Engineer: The target is tubulin-specific chaperone A from Acytosteliales: MVLVSKSSTLASDLNRNLKVKIDSLKRLEKDYKYYQKELEEQKNTVQQFKNDSTKDEYDVKKQVEILDENKTMIIDTVKRLTDSVNILTDFLDDNQDKTESLEQYNEALELVERLYSEYLDGN

The starting binder is a nanobody: QVQLQESGGGLVQAGGSLRLSCAASERTISKYSIGWFRQGPGKEREFAAAIHRLVRITYYADSVKGRFTISRDNDKNTVYLQMNSLKPDDTAVYYCAAVRGRSFEALMLQESYDYWGQGTQVTVSS

In silico complex, binder last:
Amino acid sequence: MVLVSKSSTLASDLNRNLKVKIDSLKRLEKDYKYYQKELEEQKNTVQQFKNDSTKDEYDVKKQVEILDENKTMIIDTVKRLTDSVNILTDFLDDNQDKTESLEQYNEALELVERLYSEYLDGN
Amino acid sequence: QVQLQESGGGLVQAGGSLRLSCAASERTISKYSIGWFRQGPGKEREFAAAIHRLVRITYYADSVKGRFTISRDNDKNTVYLQMNSLKPDDTAVYYCAAVRGRSFEALMLQESYDYWGQGTQVTVSS
């Protein structure tokens, strides 16, 4: 093949872009699960400090501040996950005639549907 | 540029069922996310249900969740709203609305929609 068609080059660029978006979503889901685990562990730590006669009010306050930070990270991660789901959906939709032939197209649709159902469905 | 045509409205007894249809001109329903909105007597128009054009994501107002089902059949150029267990409070003019290229959360907002049908009357008698 002496010449690479613009159509072929565009498909390669779209496929790479799609992979990046999919991988970003998977990373955010993993982060969310990690922060949920940390939240539960920190709740236990706060309770342990409250029941420990060697811990003063300042010690407990510091652990509660960490708990509040954990809650903030969860909120931020859900927001980032929501934004990334919307970005991927728009990417697929805006160029459907080109994106529907991509290798990971169906994987992307299934990922969006699953993430919405599991984390983002406000009902 | 798209014209939407609702059908399937009518009079039904409380507890009954009705299926509304929304079709797009030139058989273009597949190009749009579709929302159903309703306006009851003396009320503002409110969101009922929506379906995204590309992904299988559906939305329902709390007042209709579990009773209404929105579905898409692109081969028949139609989006359906199946309404079960109807109540007098469901009495309204039901509007079909269409939009391209919106995030899925925006589909619950009537301001997000570019094209609107003329509406079909649904009346639920007690």

How does it sit on the target?

Analyst: The predictions give it no reliable placement. Every structure and binding outcome here is a computational estimate, and none has been measured. Residues are numbered sequentially along each chain, without an antibody numbering scheme. Each round is compared with the working design, the best so far.

Engineer: Would ordering S103T with E105T, both in the binder's CDR3 loop, give me a better binder than I have now?

Analyst: No, a worse one is predicted. Neither version has a dependable pose, so contacts cannot explain why.

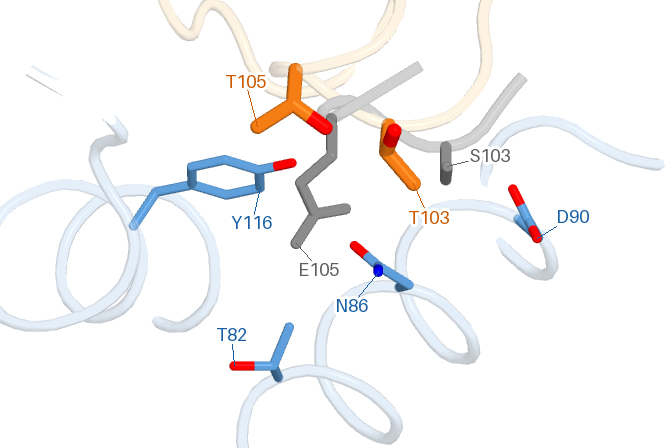
S103T and E105T are shown with target Thr82, Asn86, Asp90 and Tyr116, with old side chains gray, new ones orange and target residues blue. The close-ups each come from a single predicted structure, whose polar contacts are dashed; the text follows the consensus of the predictions, so the two can differ.

Engineer: Does R56F, in CDR2, make the association less stable?

Analyst: Yes, it is modelled as less stable. An aromatic ring replaces a positive charge, but the placement stays unresolved, and so does the cause.

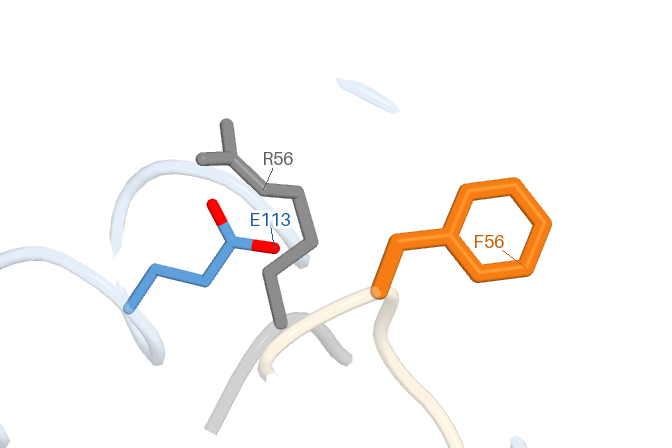
R56F is shown with target Glu113.

Engineer: Characterise the binding outcome of L54K in CDR2 with R102A in CDR3.

Analyst: Impaired binding is predicted. One loop gains a charge and the other loses one, and neither mutation can be singled out. No trustworthy pose emerges.

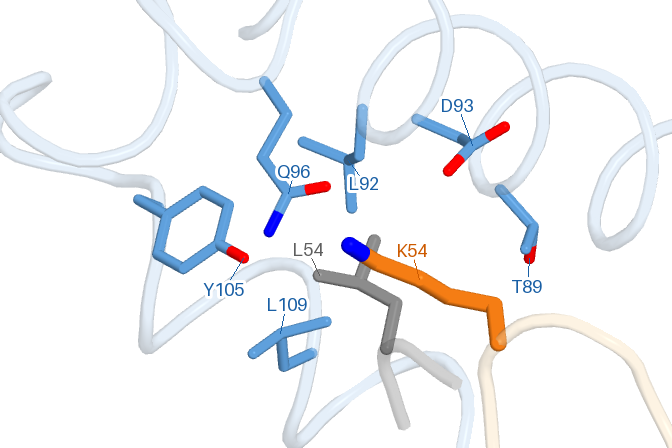
L54K is shown with target Leu92, Asp93 and Leu109.

Engineer: Is the variant with I57M in CDR2 and G101R in CDR3 a weaker or stronger partner?

Analyst: Weaker, the predictions suggest, again without reliable contacts to interpret. The starting sequence remains the working design.

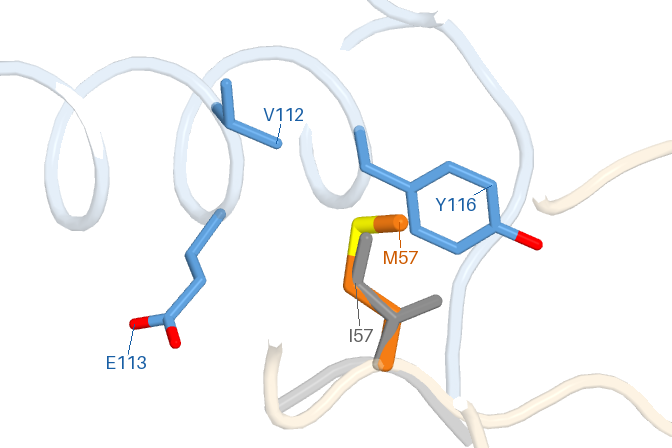
I57M is shown with target Val112, Glu113 and Tyr116.

Engineer: Would ordering Y59W, in CDR2, give me a better binder?

Analyst: Yes, a better one is predicted, and Y59W is carried forward. The nanobody now takes a defined position on the target's helices, where its Trp59 lies against target Tyr116 and hydrogen-bonds to it. The larger ring system may help anchor the loop.

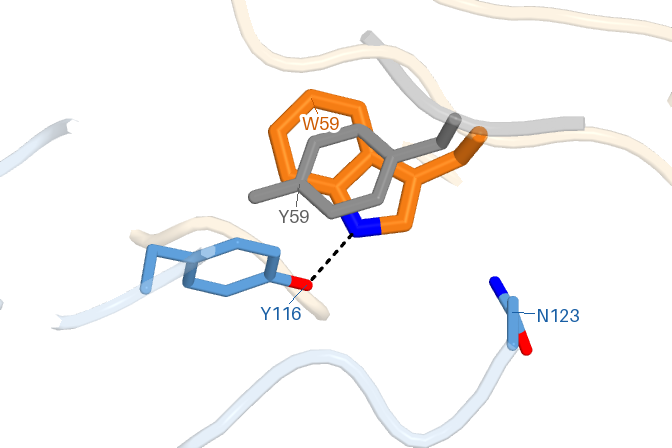
Y59W is shown with target Tyr116 and Asn123.

Engineer: In that pose, CDR2's Arg53 rests against target Asp93, forms a salt bridge with it and hydrogen-bonds to target Gln96. Does R53E make the association less stable?

Analyst: Yes, far less stable in the model, and the pose becomes uncertain. Glutamate would put a negative charge beside target Asp93, so repulsion is a likely cause.

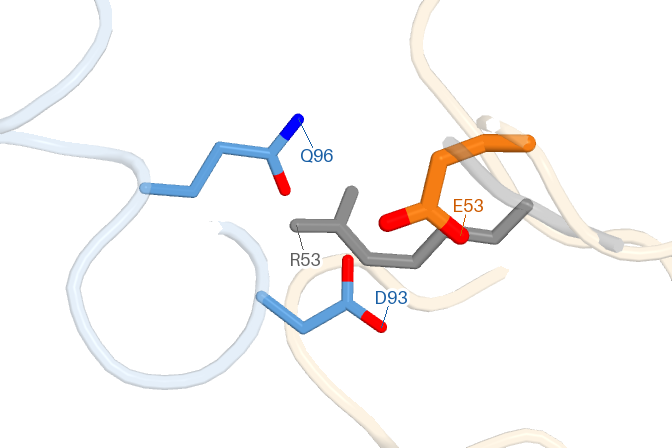
R53E is shown with target Asp93 and Gln96.

Engineer: CDR2's Leu54 nestles against target Leu92, Asp93 and Leu109, and the backbone of binder Arg56 hydrogen-bonds to target Glu113. Characterise the outcome of L54E with R56P.

Analyst: Severely impaired binding is predicted, with no settled placement. Glutamate would bring charge into a partly hydrophobic, partly acidic patch, while proline restricts the backbone and lacks an amide hydrogen. Either could be responsible.

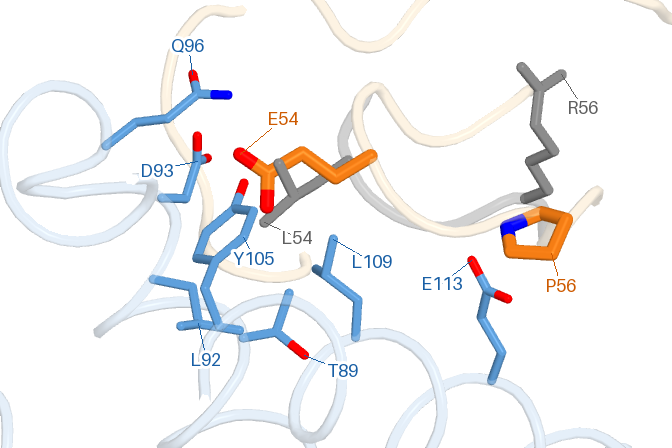
L54E and R56P are laid onto the earlier design's pose, with target Leu92, Asp93, Leu109 and Glu113.

Engineer: In CDR3, Ser103 grazes target Asn86, and Phe104 lies across target Val85, Thr89, Val112 and Tyr116. Is the S103R and F104L variant a weaker or stronger partner?

Analyst: Much stronger, by prediction, and both join the working design. Binder Arg103 forms a salt bridge with target Asp83 and leans on target Asn86. Binder Leu104 keeps contact with target Tyr116, while its backbone and binder Glu105 both gain hydrogen bonds to target Asn86. The loop probably seats better against these polar residues, though the credit belongs to the pair.

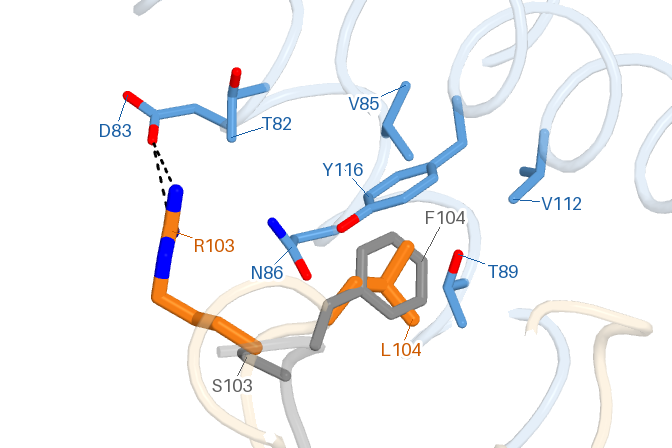
F104L and S103R are shown with target Asp83, Asn86 and Tyr116.

Engineer: CDR3's Gly101 has no consistent contact with the target. Would ordering G101N give me a better binder?

Analyst: No, an equivalent one is expected. The asparagine only brushes target Asp90 and Asp94, apparently too lightly to matter. Glycine stays.

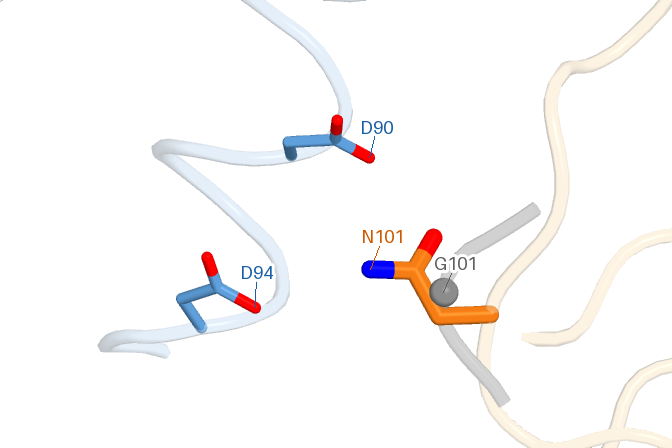
G101N is shown with target Asp90 and Asp94.

Engineer: Binder Arg56 now meets target Glu113 through packing, a salt bridge and a backbone hydrogen bond. Binder Leu104 touches target Asn86 and Tyr116. Does R56M with L104W make the association less stable?

Analyst: Yes, computed stability falls sharply, and no clear pose remains. Methionine cannot form the salt bridge, and tryptophan may crowd the interface, but their effects cannot be separated.

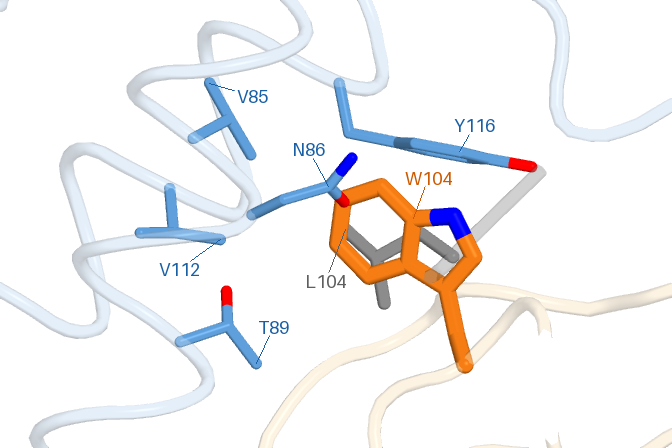
L104W is shown with target Val85, Asn86 and Tyr116.

Engineer: CDR2's Ile57 sits against target Glu113 and Tyr116, the tyrosine that binder Leu104 also touches. Characterise the outcome of I57V with L104A.

Analyst: Predicted binding is greatly impaired, and the nanobody cannot be placed reliably. Both side chains shrink, so together they may leave too little hydrophobic surface around target Tyr116.

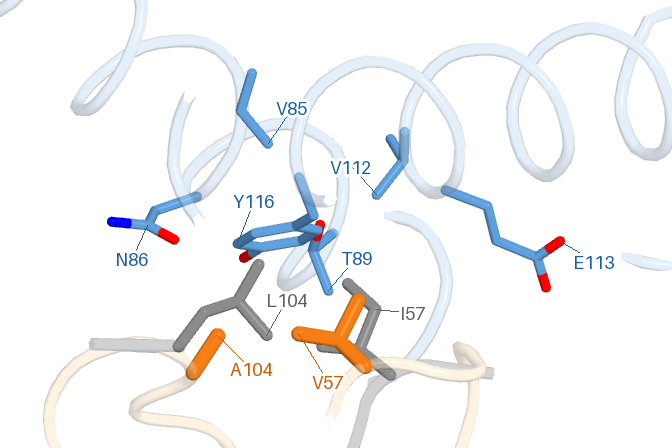
L104A and I57V are shown with target Asn86, Glu113 and Tyr116.

Engineer: Binder Trp59 presses against target Tyr116 and hydrogen-bonds to it. Is the W59Y reversion a weaker or stronger partner?

Analyst: Much weaker, the model suggests. Yet tyrosine keeps both interactions, and binder Val55 gains contact with target Glu113, so the contacts do not explain the drop. Tryptophan's broader surface may simply fit better.

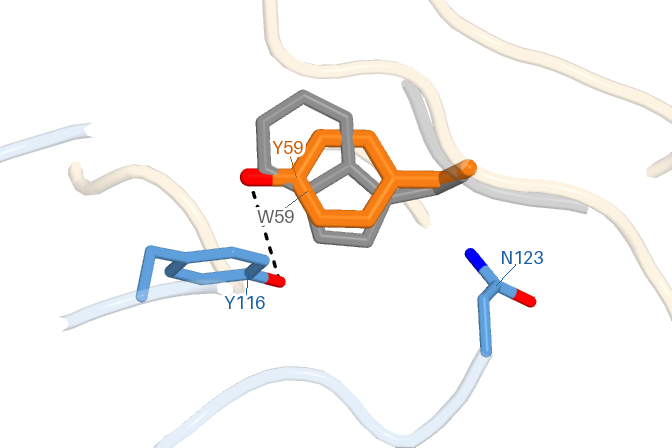
W59Y is shown with target Tyr116 and Asn123.

Engineer: Neither Ser33 in CDR1 nor Arg102 in CDR3 keeps a hold on the target. Would ordering S33N with R102G give me a better binder?

Analyst: Yes, a better one is predicted, and both are carried forward. Binder Asn33 makes no lasting contact and Gly102 only skims target Asn86, which explains little. Glycine might let CDR3 bend more comfortably, but either mutation could account for the gain.

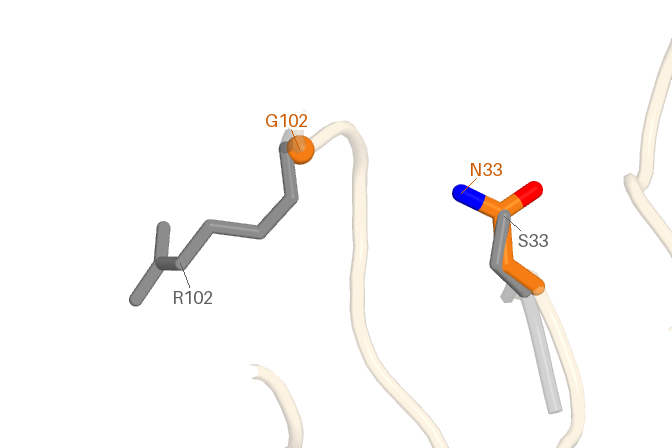
R102G and S33N are shown, with no target residue close enough to draw.

Engineer: CDR2's His52 lightly touches target Thr89 and Asp93, while binder Leu104 still engages target Asn86 and Tyr116. Does H52R with L104V make the association less stable?

Analyst: Yes, it is predicted to be far less stable, with no convincing pose. Arginine may be too long for its space, or the shorter, beta-branched valine may fit poorly where leucine sits.

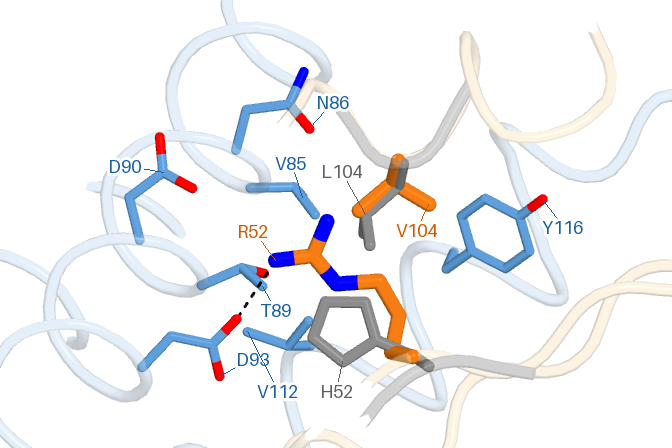
L104V and H52R are shown with target Asn86, Thr89, Asp93 and Tyr116.

Engineer: Binder Arg53 pairs with target Asp93 and Gln96, and binder Arg103 with target Asp83 and Asn86. Characterise the outcome of R53P with R103L.

Analyst: Modelled binding is heavily impaired. The proline hardly reaches target Asp93, and the leucine keeps only the packing against target Asn86. Binder Val55 gains contact with target Glu113, while framework Lys65 loses target Asn123. Giving up both salt bridges with no polar replacement probably hurts, and proline may also distort CDR2.

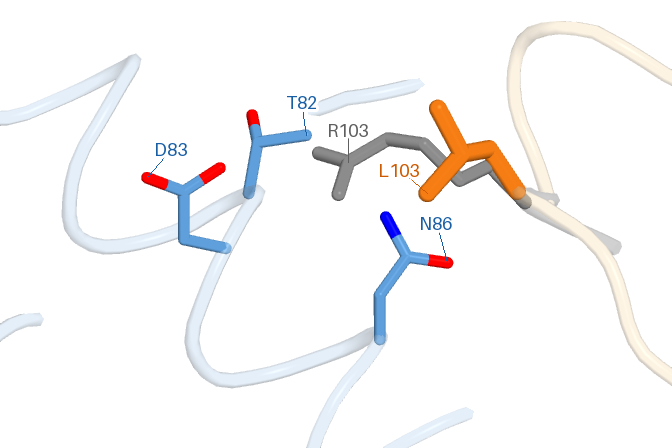
R103L is shown with target Thr82, Asp83 and Asn86.

Engineer: Take the same Arg53, facing target Asp93 and Gln96, by itself. Is the R53L variant a weaker or stronger partner?

Analyst: Weaker, according to the prediction. Leucine still lies against target Asp93, but the salt bridge and hydrogen bond go, as does binder Lys65's contact with target Asn123. A nonpolar side chain likely leaves that carboxylate without a suitable partner.

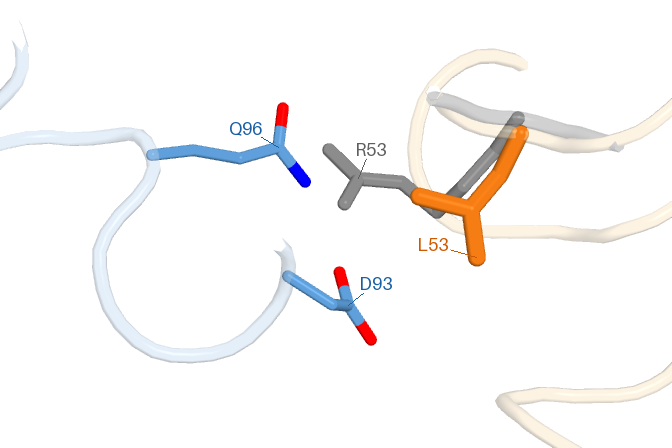
R53L is shown with target Asp93 and Gln96.

Engineer: Binder Trp59 has its packing and hydrogen bond with target Tyr116, and binder Gly101 has no regular partner. Would ordering W59Y with G101N give me a better binder?

Analyst: No, a far worse one is expected. Binder Tyr59 touches target Tyr116 without the hydrogen bond, Asn101 just grazes target Asp93 and Asp94, and binder Arg103 loses its salt bridge to target Asp83. The earlier single mutations point to W59Y as the likelier cause, although the working design has since changed.

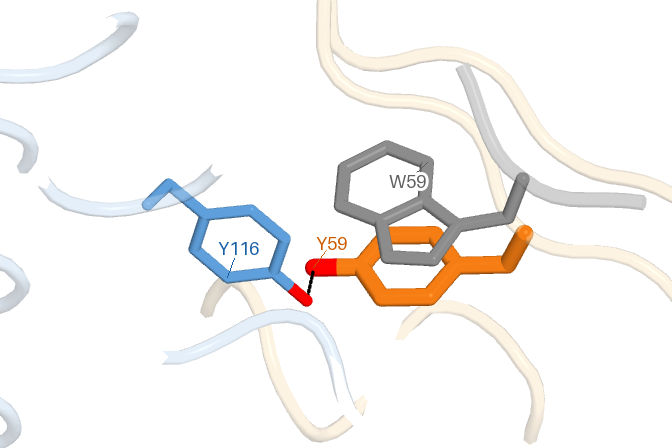
W59Y is shown with target Tyr116.

Engineer: Does R53N, replacing the arginine that bonds to target Asp93 and Gln96, make the association less stable?

Analyst: No, predicted stability is about the same, and the working design keeps arginine. Asparagine hydrogen-bonds to target Asp93, though the bond to target Gln96 and binder Lys65's contact with target Asn123 are lost. This suggests that a neutral hydrogen-bond donor can stand in for the positive charge.

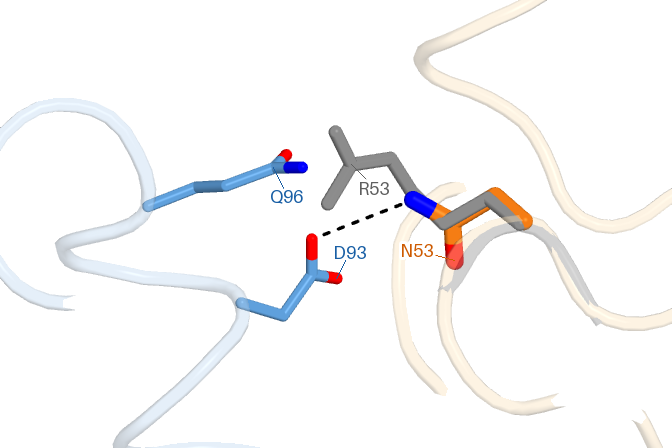
R53N is shown with target Asp93 and Gln96.

Engineer: Which design is best overall?

Analyst: The one carrying S33N, Y59W, R102G, S103R and F104L. It is predicted to bind far better than the start, with moderate confidence in its interface: QVQLQESGGGLVQAGGSLRLSCAASERTISKYNIGWFRQGPGKEREFAAAIHRLVRITWYADSVKGRFTISRDNDKNTVYLQMNSLKPDDTAVYYCAAVRGGRLEALMLQESYDYWGQGTQVTVSS

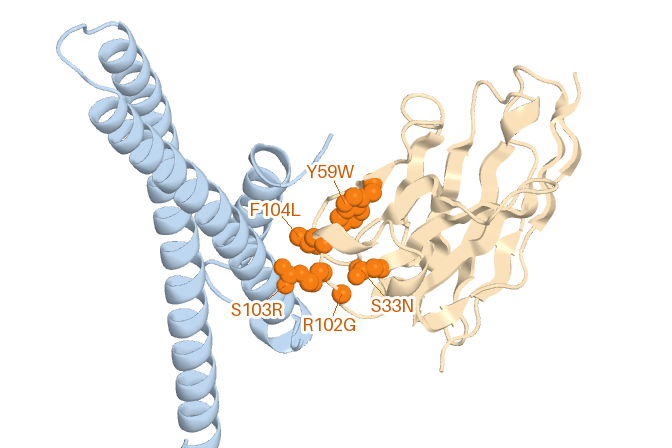
The final complex is shown with the target pale blue, the binder pale orange and side chains that differ from the start as orange spheres.

Engineer: What does this target want from a binder?

Analyst: The predictions favor covering the hydrophobic parts of its helices while giving the surrounding acids polar partners. Binder Trp59, Ile57 and Leu104 gather around target Tyr116, with tryptophan clearly preferred to tyrosine at 59. Binder Leu54 covers target Leu92 and Leu109, and binder Val55 meets target Val112.

Among the polar contacts, they favor arginine or asparagine at binder position 53, facing target Asp93. Binder Arg56 pairs with target Glu113 and binder Arg103 with target Asp83, while binder Glu105 and the Leu104 backbone hydrogen-bond to target Asn86.

They disfavor an acidic or nonpolar residue at binder position 53. They also lean against charge at 54, removing arginine from 56 or 103, and swapping Leu104 for tryptophan, valine or alanine, though those warnings rest mostly on paired mutations.